# Tuning a nanobody against a bacterial YhcG domain

Our target was a bacterial YhcG N-terminal domain-containing protein: METNEKMKSFDEIVALIDNARNNAIKKANEELIMLYWNVGQYISQKVAAAEWGDSIVDELADFIKSNYPKIKGFNRRRLYRMKQFYETYKDNEFVSPLVTQISWTNHLTILSKTKSMEEKELRLLKK

We began with this nanobody: QVQLQESGGGLVQAGGSLRLSCAKSGRTSNILTDGWFRQAPGKEREFVAAINSIGDSTNYADSVKGRFTILRDKGMNTAYLQMNSLEPEDTAVYYCAASRLIFPKEGEYGFWGQGTQVTVSS

Computed backbone of the complex, before any changes:
């Protein structure tokens, strides 16, 4: 009886720990995806408004490397993927609320390995 | 995690001016756009003005263009709405709002103040 009551309390504590950990991971991912969306949107809209030339992604990557070398992960390839990410989903009302729930690694896989929006939607829904 | 507090509302005669302030506190580093909305009695809440953190995008509703100016003070985490040439039709509760997006649509503001009343008398 006493041991059984202690084990039930331990299960509750473990559930609390697990829930808090999962929420922290989910929140960190949401922040990262929001960052990439905003960078991609900014680049996309400046190019579309003809305020920046077609080589702007290369120029931004070089600028970051030269002037802000402590900022990692924003090279030419990654900036293009952020632009692609925004442009792929910007007008899809079904998908847009889901994108912050998926890891960046999974987004990169979906963007590179699927050809139709239907396939992308299926993967975002986590069958 | 972000709290917004408006101030500066009140009663003013038509043709007058008011400046609204929106102080932000909490985790403000990921706020990329400040906005103002208003809701008149019996009407839907409407967009008034927005400014992004880079400062290269300011937007105004057609009804306030040329009369209202949105400003921000990044060092004080405060956005302002300067309202000039006020008309009775500007009477509303004014809400400051904030978004984690650089170019948010009207439904993409996730943080809201409690509102401040602006009343413009004839």
């Amino acid at each position: 009886m006493e041991t059984n009551e202690k084990m039930k309390s331990f299960d509750e504590i473990v559930a609390l720990i697990d829930n808090a950990r999962n929420n922290a991971i989910k929140k960190a991912n949401e922040e990262l995806i929001m960052l990439y969306w905003n960078v991609g949107q900014y680049i996309s809209q400046k190019v579309a408004a003809a305020e920046w030339g077609d080589s702007i992604v290369d120029e931004l990557a070089d600028f970051i490397k030269s002037n802000y070398p402590k900022i990692k992960g924003f090279n030419r390839r990654r900036l293009y993927r952020m632009k692609q990410f925004y442009e792929t989903y910007k007008d899809n009302e079904f998908v847009s609320p889901l994108v912050t729930q998926i890891s960046w690694t999974n987004h990169l896989t979906i963007l590179s390995k699927t050809k139709s929006m239907e396939e992308k939607e299926l993967r975002l829904l986590k069958k | 995690q972000v709290q917004l507090q408006e101030s500066g509302g009140g009663l003013v005669q038509a043709g007058g001016s008011l400046r609204l302030s929106c102080a932000k506190s909490g985790r403000t580093s990921n706020i990329l756009t400040d906005g103002w909305f208003r809701q008149a009695p019996g009407k839907e809440r409407e967009f008034v003005a927005a400014i992004n953190s880079i400062g290269d995008s300011t937007n105004y509703a057609d009804s306030v263009k040329g009369r209202f100016t949105i400003l921000r003070d990044k060092g004080m985490n405060t956005a302002y709405l300067q309202m000039n040439s006020l008309e009775p039709e500007d009477t509303a509760v004014y809400y400051c709002a904030a978004s984690r997006l650089i170019f948010p649509k009207e439904g993409e503001y996730g943080f809201w103040g409690q509102g401040t009343q602006v009343t413009v008398s004839s």

The site was a largely helical surface, running from target K27 to K46. The nanobody's CDR1 lay against target E31 and N38, its CDR2 against Y42 and K46, and its CDR3 along the stretch from E31 to Q45. Numbering is sequential along each chain, with no antibody scheme applied.

Every structure and binding effect you will meet here was computed, and none was measured at the bench. Each variant was built on, and compared with, the best design so far, which I'll call the template. Mutations always refer to the nanobody.

## D56L/K105D

Let's start with D56L/K105D. In CDR2, D56 hydrogen-bonded to and packed against target Y42, and formed a salt bridge with K46. K105, in CDR3, only grazed target K90.

The variant underperformed badly in silico, with no reliable placement on the target. Leucine offers neither a charge nor a side-chain hydrogen bond, a plausible cost, though K105D may have contributed.

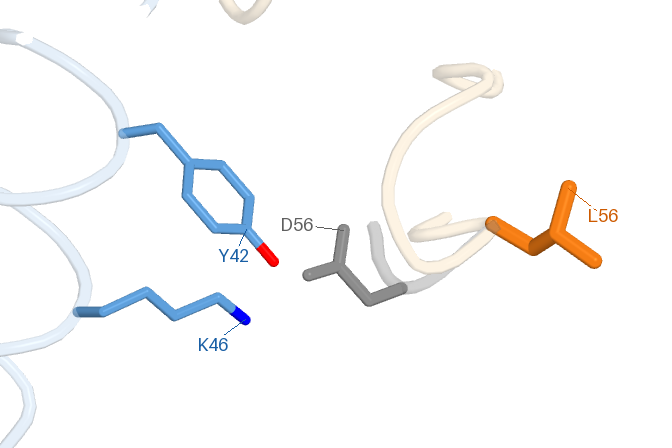
D56L laid onto the template's pose near target Y42 and K46, with the old side chain gray, the new one orange and target residues blue. Throughout, dashed lines are the polar contacts of just the one model drawn; the discussion ignores those that don't recur across predictions.

## L32F

Next, L32F put an aromatic ring in CDR1, where leucine had packed against target N38.

It underperformed the template in silico. Phenylalanine hardly reached N38, and over in CDR2, D56 lost its hydrogen bond to target Y42 and its salt bridge with K46. Perhaps accommodating the ring disturbed how the neighboring loop sat.

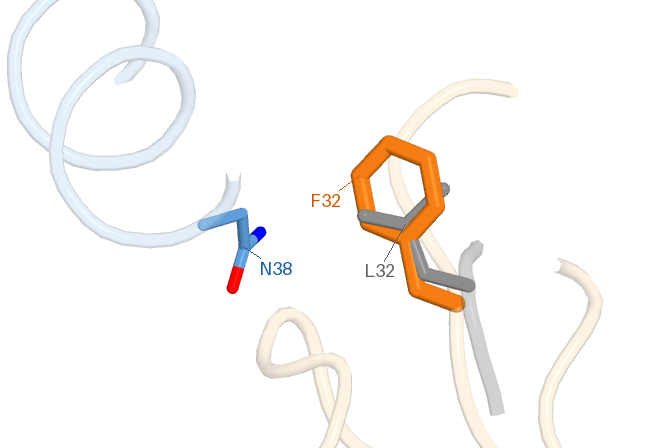
L32F beside target N38.

## D56I/I102L

D56I/I102L changed the aspartate that held target Y42 and K46, along with a CDR3 isoleucine that packed against target N38 and hydrogen-bonded to it through the backbone.

In silico, the pair underperformed by a wide margin, and its binding position was uncertain. Losing the aspartate's polar contacts could explain that, but so could moving the side-chain branch at 102.

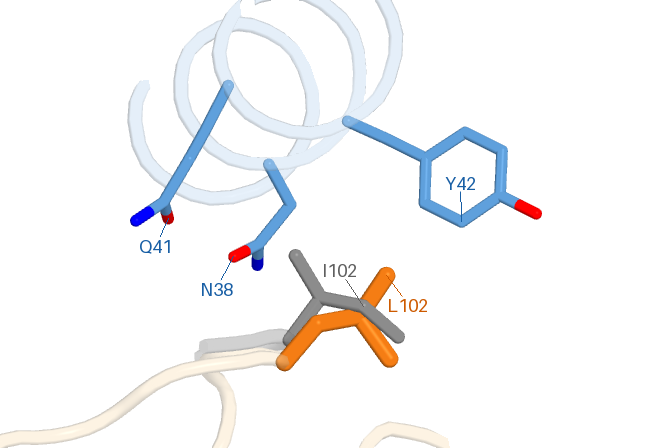
I102L laid onto the template's pose, with target N38, Q41 and Y42.

## N30G/I102V

Now consider N30G/I102V. N30, in CDR1, hydrogen-bonded to target E31, while I102 sat against target N38.

This variant underperformed in silico. Valine kept the backbone hydrogen bond and packing at N38, but glycine made no lasting contact. Elsewhere, I54 stopped packing on target Y42, and D56 lost its polar contacts with Y42 and K46. A more flexible CDR1 may have unsettled the fit, although the smaller valine could share the blame.

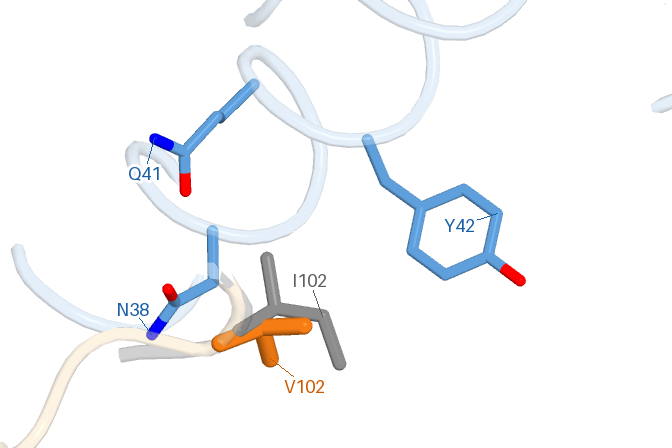
I102V with target N38, Q41 and Y42.

## F103N

F103N brought a small amide into CDR3. The phenylalanine had packed against target Q41, Y42 and Q45, with its backbone hydrogen-bonded to Q41.

The mutant underperformed in silico and could not be positioned with confidence. Glutamine and tyrosine have polar tips, but they also offer surfaces for a ring to lie on, and asparagine was probably too small and polar to cover them.

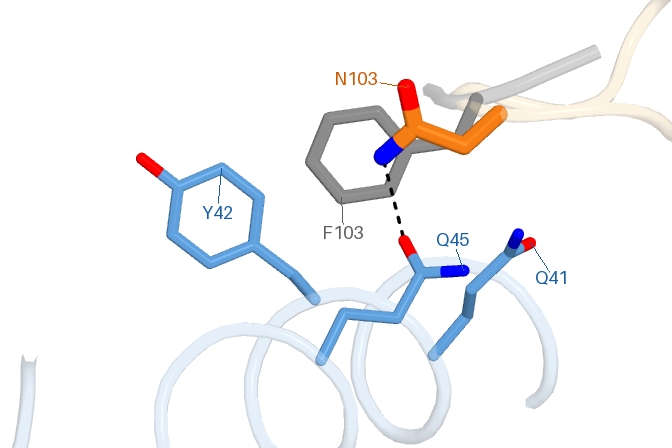
F103N with target Q41, Y42 and Q45.

## R27N/D56T

R27N/D56T paired a CDR1 arginine that had no persistent target contact with the aspartate facing target Y42 and K46.

Together, the mutations underperformed in silico, leaving the pose unresolved. Threonine can hydrogen-bond, but it has no charge to pair with K46. That was a possible cause, though we could not separate it from R27N.

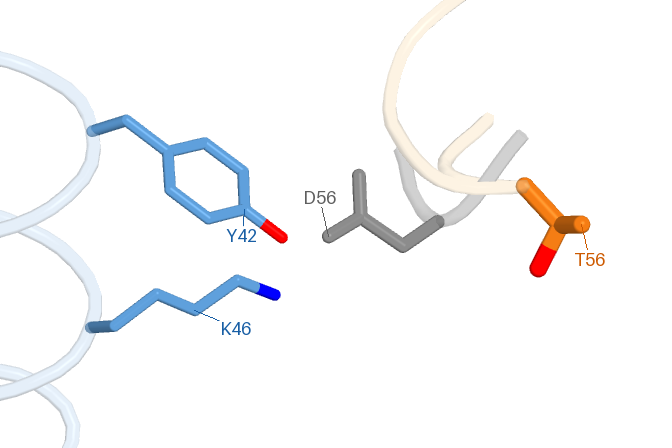
D56T laid onto the template's pose, with target Y42 and K46.

## R100P

What about R100P? This CDR3 arginine formed a salt bridge with target E31, packed against M34 and made a backbone hydrogen bond to N38.

Proline underperformed arginine in silico, and no dependable pose emerged. It removed the long, charged side chain and constrained the backbone, either of which might have disrupted the loop's fit.

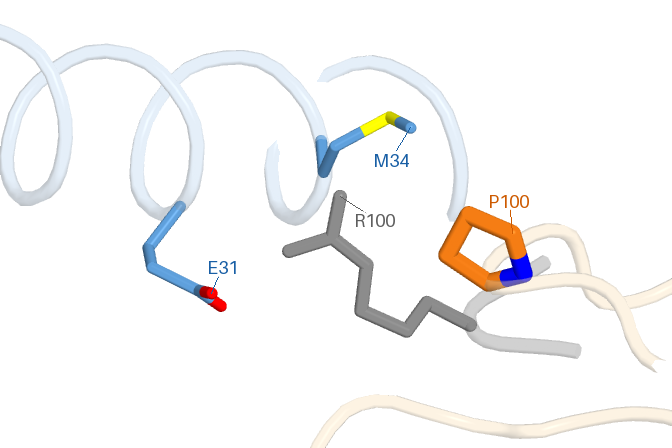
R100P with target E31 and M34.

## T33A/D56G

T33A/D56G trimmed two side chains. T33, in CDR1, had no regular partner on the target, whereas D56 engaged target Y42 and K46.

The result underperformed in silico, without a well-defined placement. Glycine left no side chain for those partners and may have loosened CDR2, but T33 could also have been supporting the nanobody's own shape.

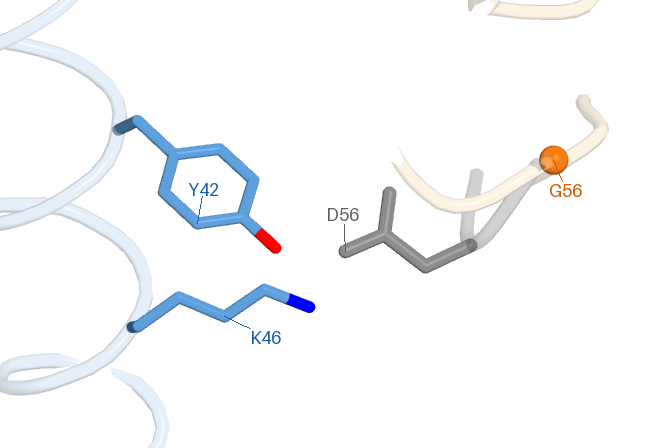
D56G laid onto the template's pose, with target Y42 and K46.

## L32K/F103L

With L32K/F103L, we lost the leucine packed against target N38 and the ring spanning target Q41, Y42 and Q45.

The variant heavily underperformed in silico, and its pose was unreliable. Lysine put a charge at a packing position, while leucine stayed hydrophobic but lacked the ring's flat face. Either could have been costly.

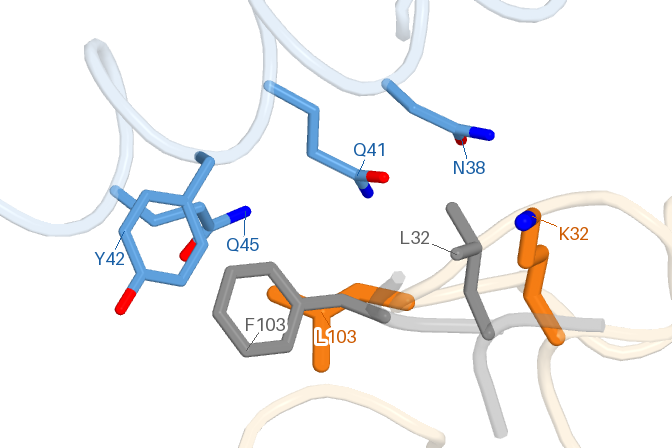
L32K/F103L with target N38, Q41, Y42 and Q45.

## F103D

F103D placed a negative charge where the ring had rested on target Q41, Y42 and Q45.

It underperformed severely in silico, with no trustworthy pose. Recall that asparagine, of similar size, did less damage. That suggested a penalty for drawing a charge out of water, on top of the lost packing.

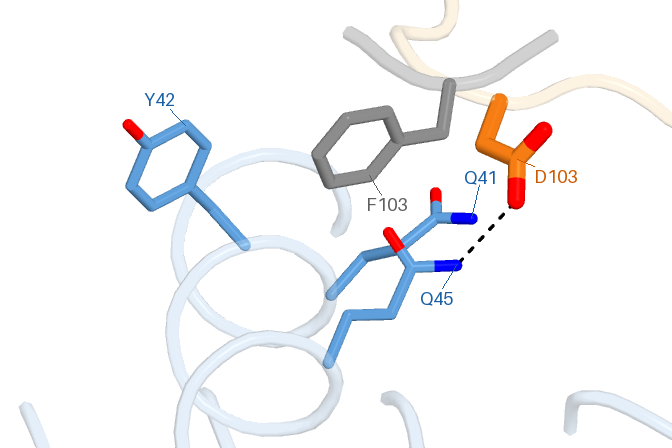
F103D with target Q41, Y42 and Q45.

## L101F

L101F enlarged a CDR3 leucine that packed against target M34.

This one outperformed the template in silico and took its place. Phenylalanine kept the M34 contact and also reached target W37. Methionine and tryptophan make a natural hydrophobic landing place for a ring, so the added packing may have helped.

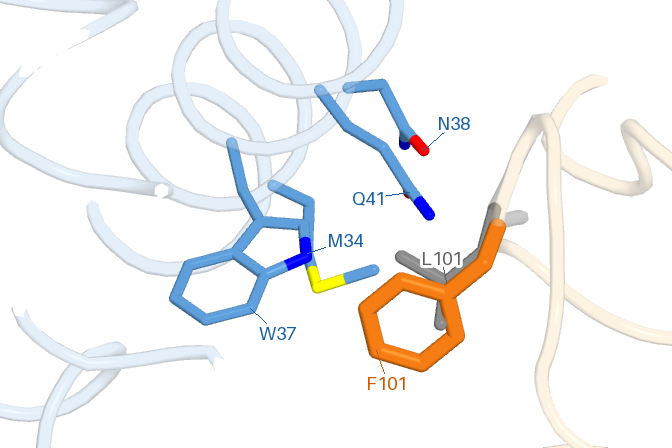
L101F with target M34, W37, N38 and Q41.

## F101V

F101V then exchanged that ring, packed against target M34 and W37, for a small branched side chain.

The two performed about equally in silico, and the template kept F101. Valine only brushed target M34, W37, N38 and Q41. The contacts did not explain the tie, which cautioned against calling the ring essential.

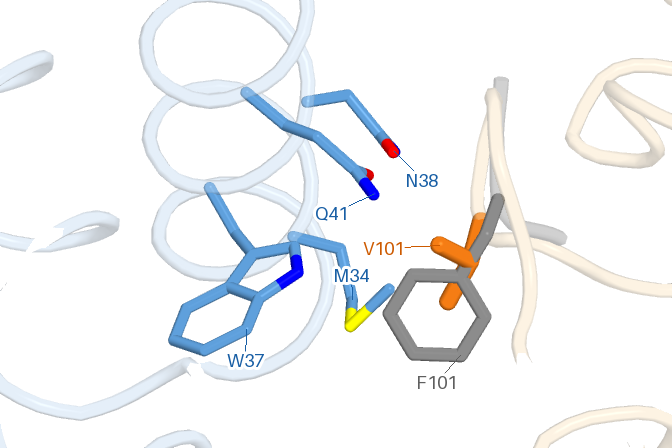
F101V with target M34, W37, N38 and Q41.

## N30M/L32Y

Back in CDR1, N30M/L32Y replaced the asparagine hydrogen-bonded to target E31 and the leucine packed against target N38.

The pair outperformed by a wide margin in silico and became the template, carrying F101 along. M30 packed against target E31 and M34, and Y32 against N38. The nanobody's R27 now packed against target K27, hydrogen-bonded to its backbone and formed a salt bridge with target E30. Meanwhile, R100 gave up its salt bridge with E31.

CDR1 seemed to have settled along more of the helix, perhaps helped by methionine's flexible, nonpolar chain. Neither mutation was tried alone, so the credit belonged to the pair.

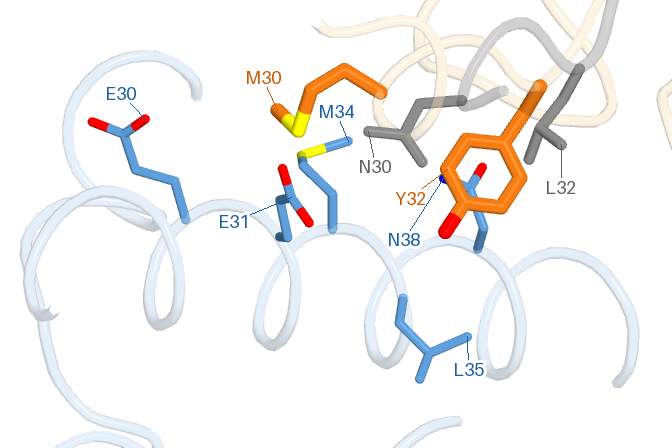
N30M/L32Y with target E30, E31, M34, L35 and N38.

## Y32L/I102L

Y32L/I102L restored the original leucine where tyrosine packed against target N38. It also changed I102, which in this template packed against target N38, Q41 and Y42 and kept its backbone hydrogen bond to N38.

In silico, the variant underperformed sharply and had no convincing placement. L32 had been workable earlier, and I102L had already appeared in another poor pair, so suspicion fell on the branching at 102. Still, M30 might have depended on Y32.

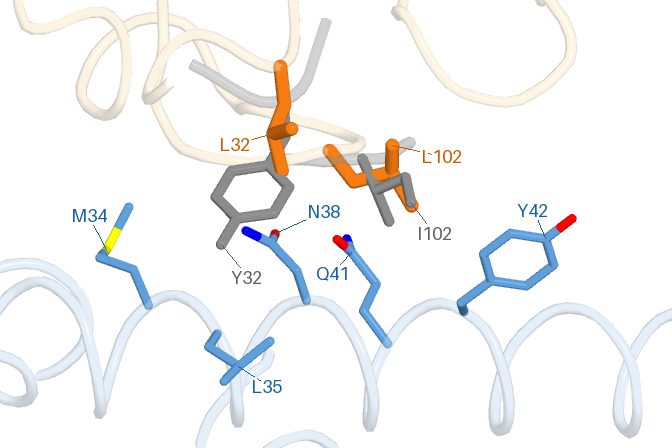
Y32L/I102L with target M34, L35, N38, Q41 and Y42.

## R100V

R100V shortened an arginine that by now packed against target M34 and hydrogen-bonded to N38 through its backbone.

Valine greatly underperformed in silico, and the pose became uncertain. The E31 salt bridge was already gone, so its loss could not be the reason. More likely, arginine's long chain supplied packing or a loop shape that neither valine nor proline reproduced.

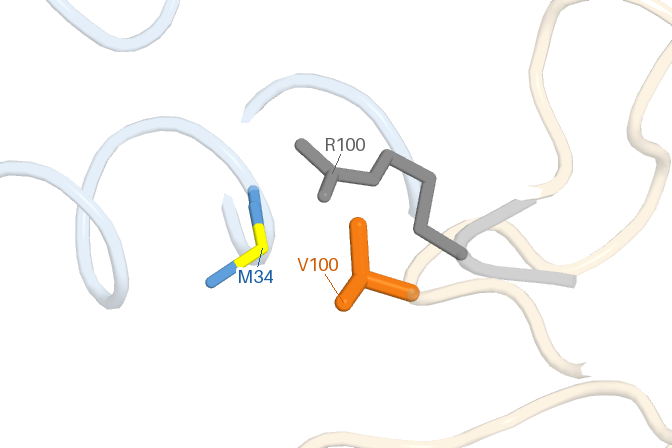
R100V beside target M34.

## D56E/F103A

D56E/F103A lengthened the acid facing target Y42 and K46, and removed the ring lying across target Q41, Y42 and Q45.

This combination underperformed markedly in silico. The pose shifted, E56 found no stable partner, and A103 retained only the backbone hydrogen bond to Q41. The nanobody's R27 also let go of target K27 and E30. Keeping the charge at 56 was not enough here, though the missing ring may itself have caused the shift.

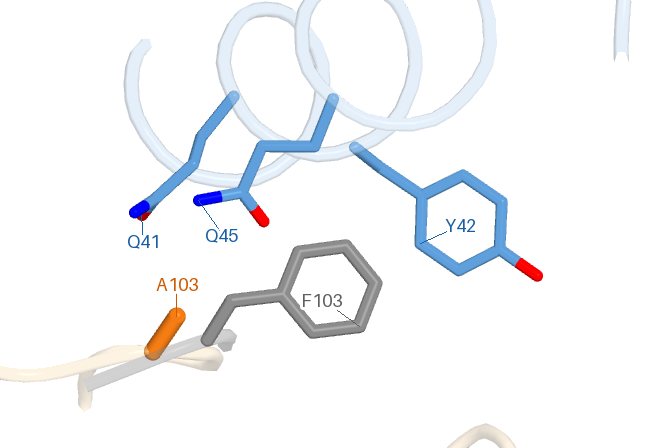
F103A with target Q41, Y42 and Q45.

## What this target wants

The best design carried N30M/L32Y/L101F and far outperformed the starting nanobody in silico, with a confidently predicted interface: QVQLQESGGGLVQAGGSLRLSCAKSGRTSMIYTDGWFRQAPGKEREFVAAINSIGDSTNYADSVKGRFTILRDKGMNTAYLQMNSLEPEDTAVYYCAASRFIFPKEGEYGFWGQGTQVTVSS

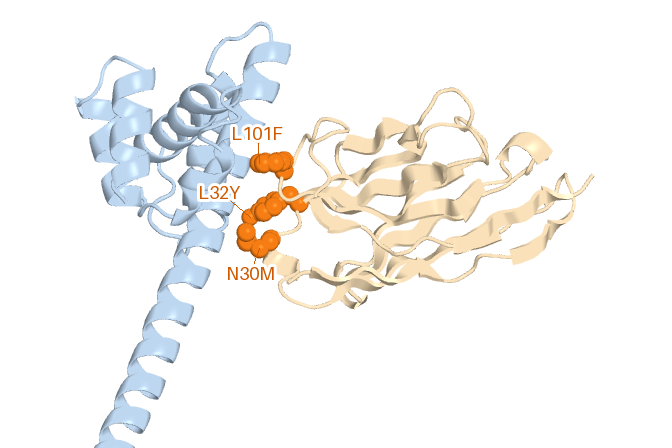
The whole final complex, with the target pale blue, the nanobody pale orange and the side chains that differ from the start as orange spheres.

So what did the predictions favor? In CDR3, they favored a long arginine at 100 against target M34, isoleucine at 102 against N38, Q41 and Y42, and phenylalanine at 103 across Q41, Y42 and Q45, with backbone hydrogen bonds to N38 and Q41. Position 101, beside target M34 and W37, was more forgiving, accepting phenylalanine or valine about equally.

In CDR1, they favored M30 and Y32 together, covering target E31, M34 and N38. In the final model, the nanobody's R27 formed salt bridges with target E30 and E31, and its S29 hydrogen-bonded to E31. In CDR2, I54 packed against target Y42, and the short, acidic D56 engaged Y42 and K46. Every variant that replaced D56 underperformed, though each carried another mutation.

The predictions argued against small polar or acidic residues at 103, proline or valine at 100, phenylalanine alone at 32 and, less certainly, leucine at 102. Overall, they favored nonpolar packing along the middle of the site, with complementary charges at either end.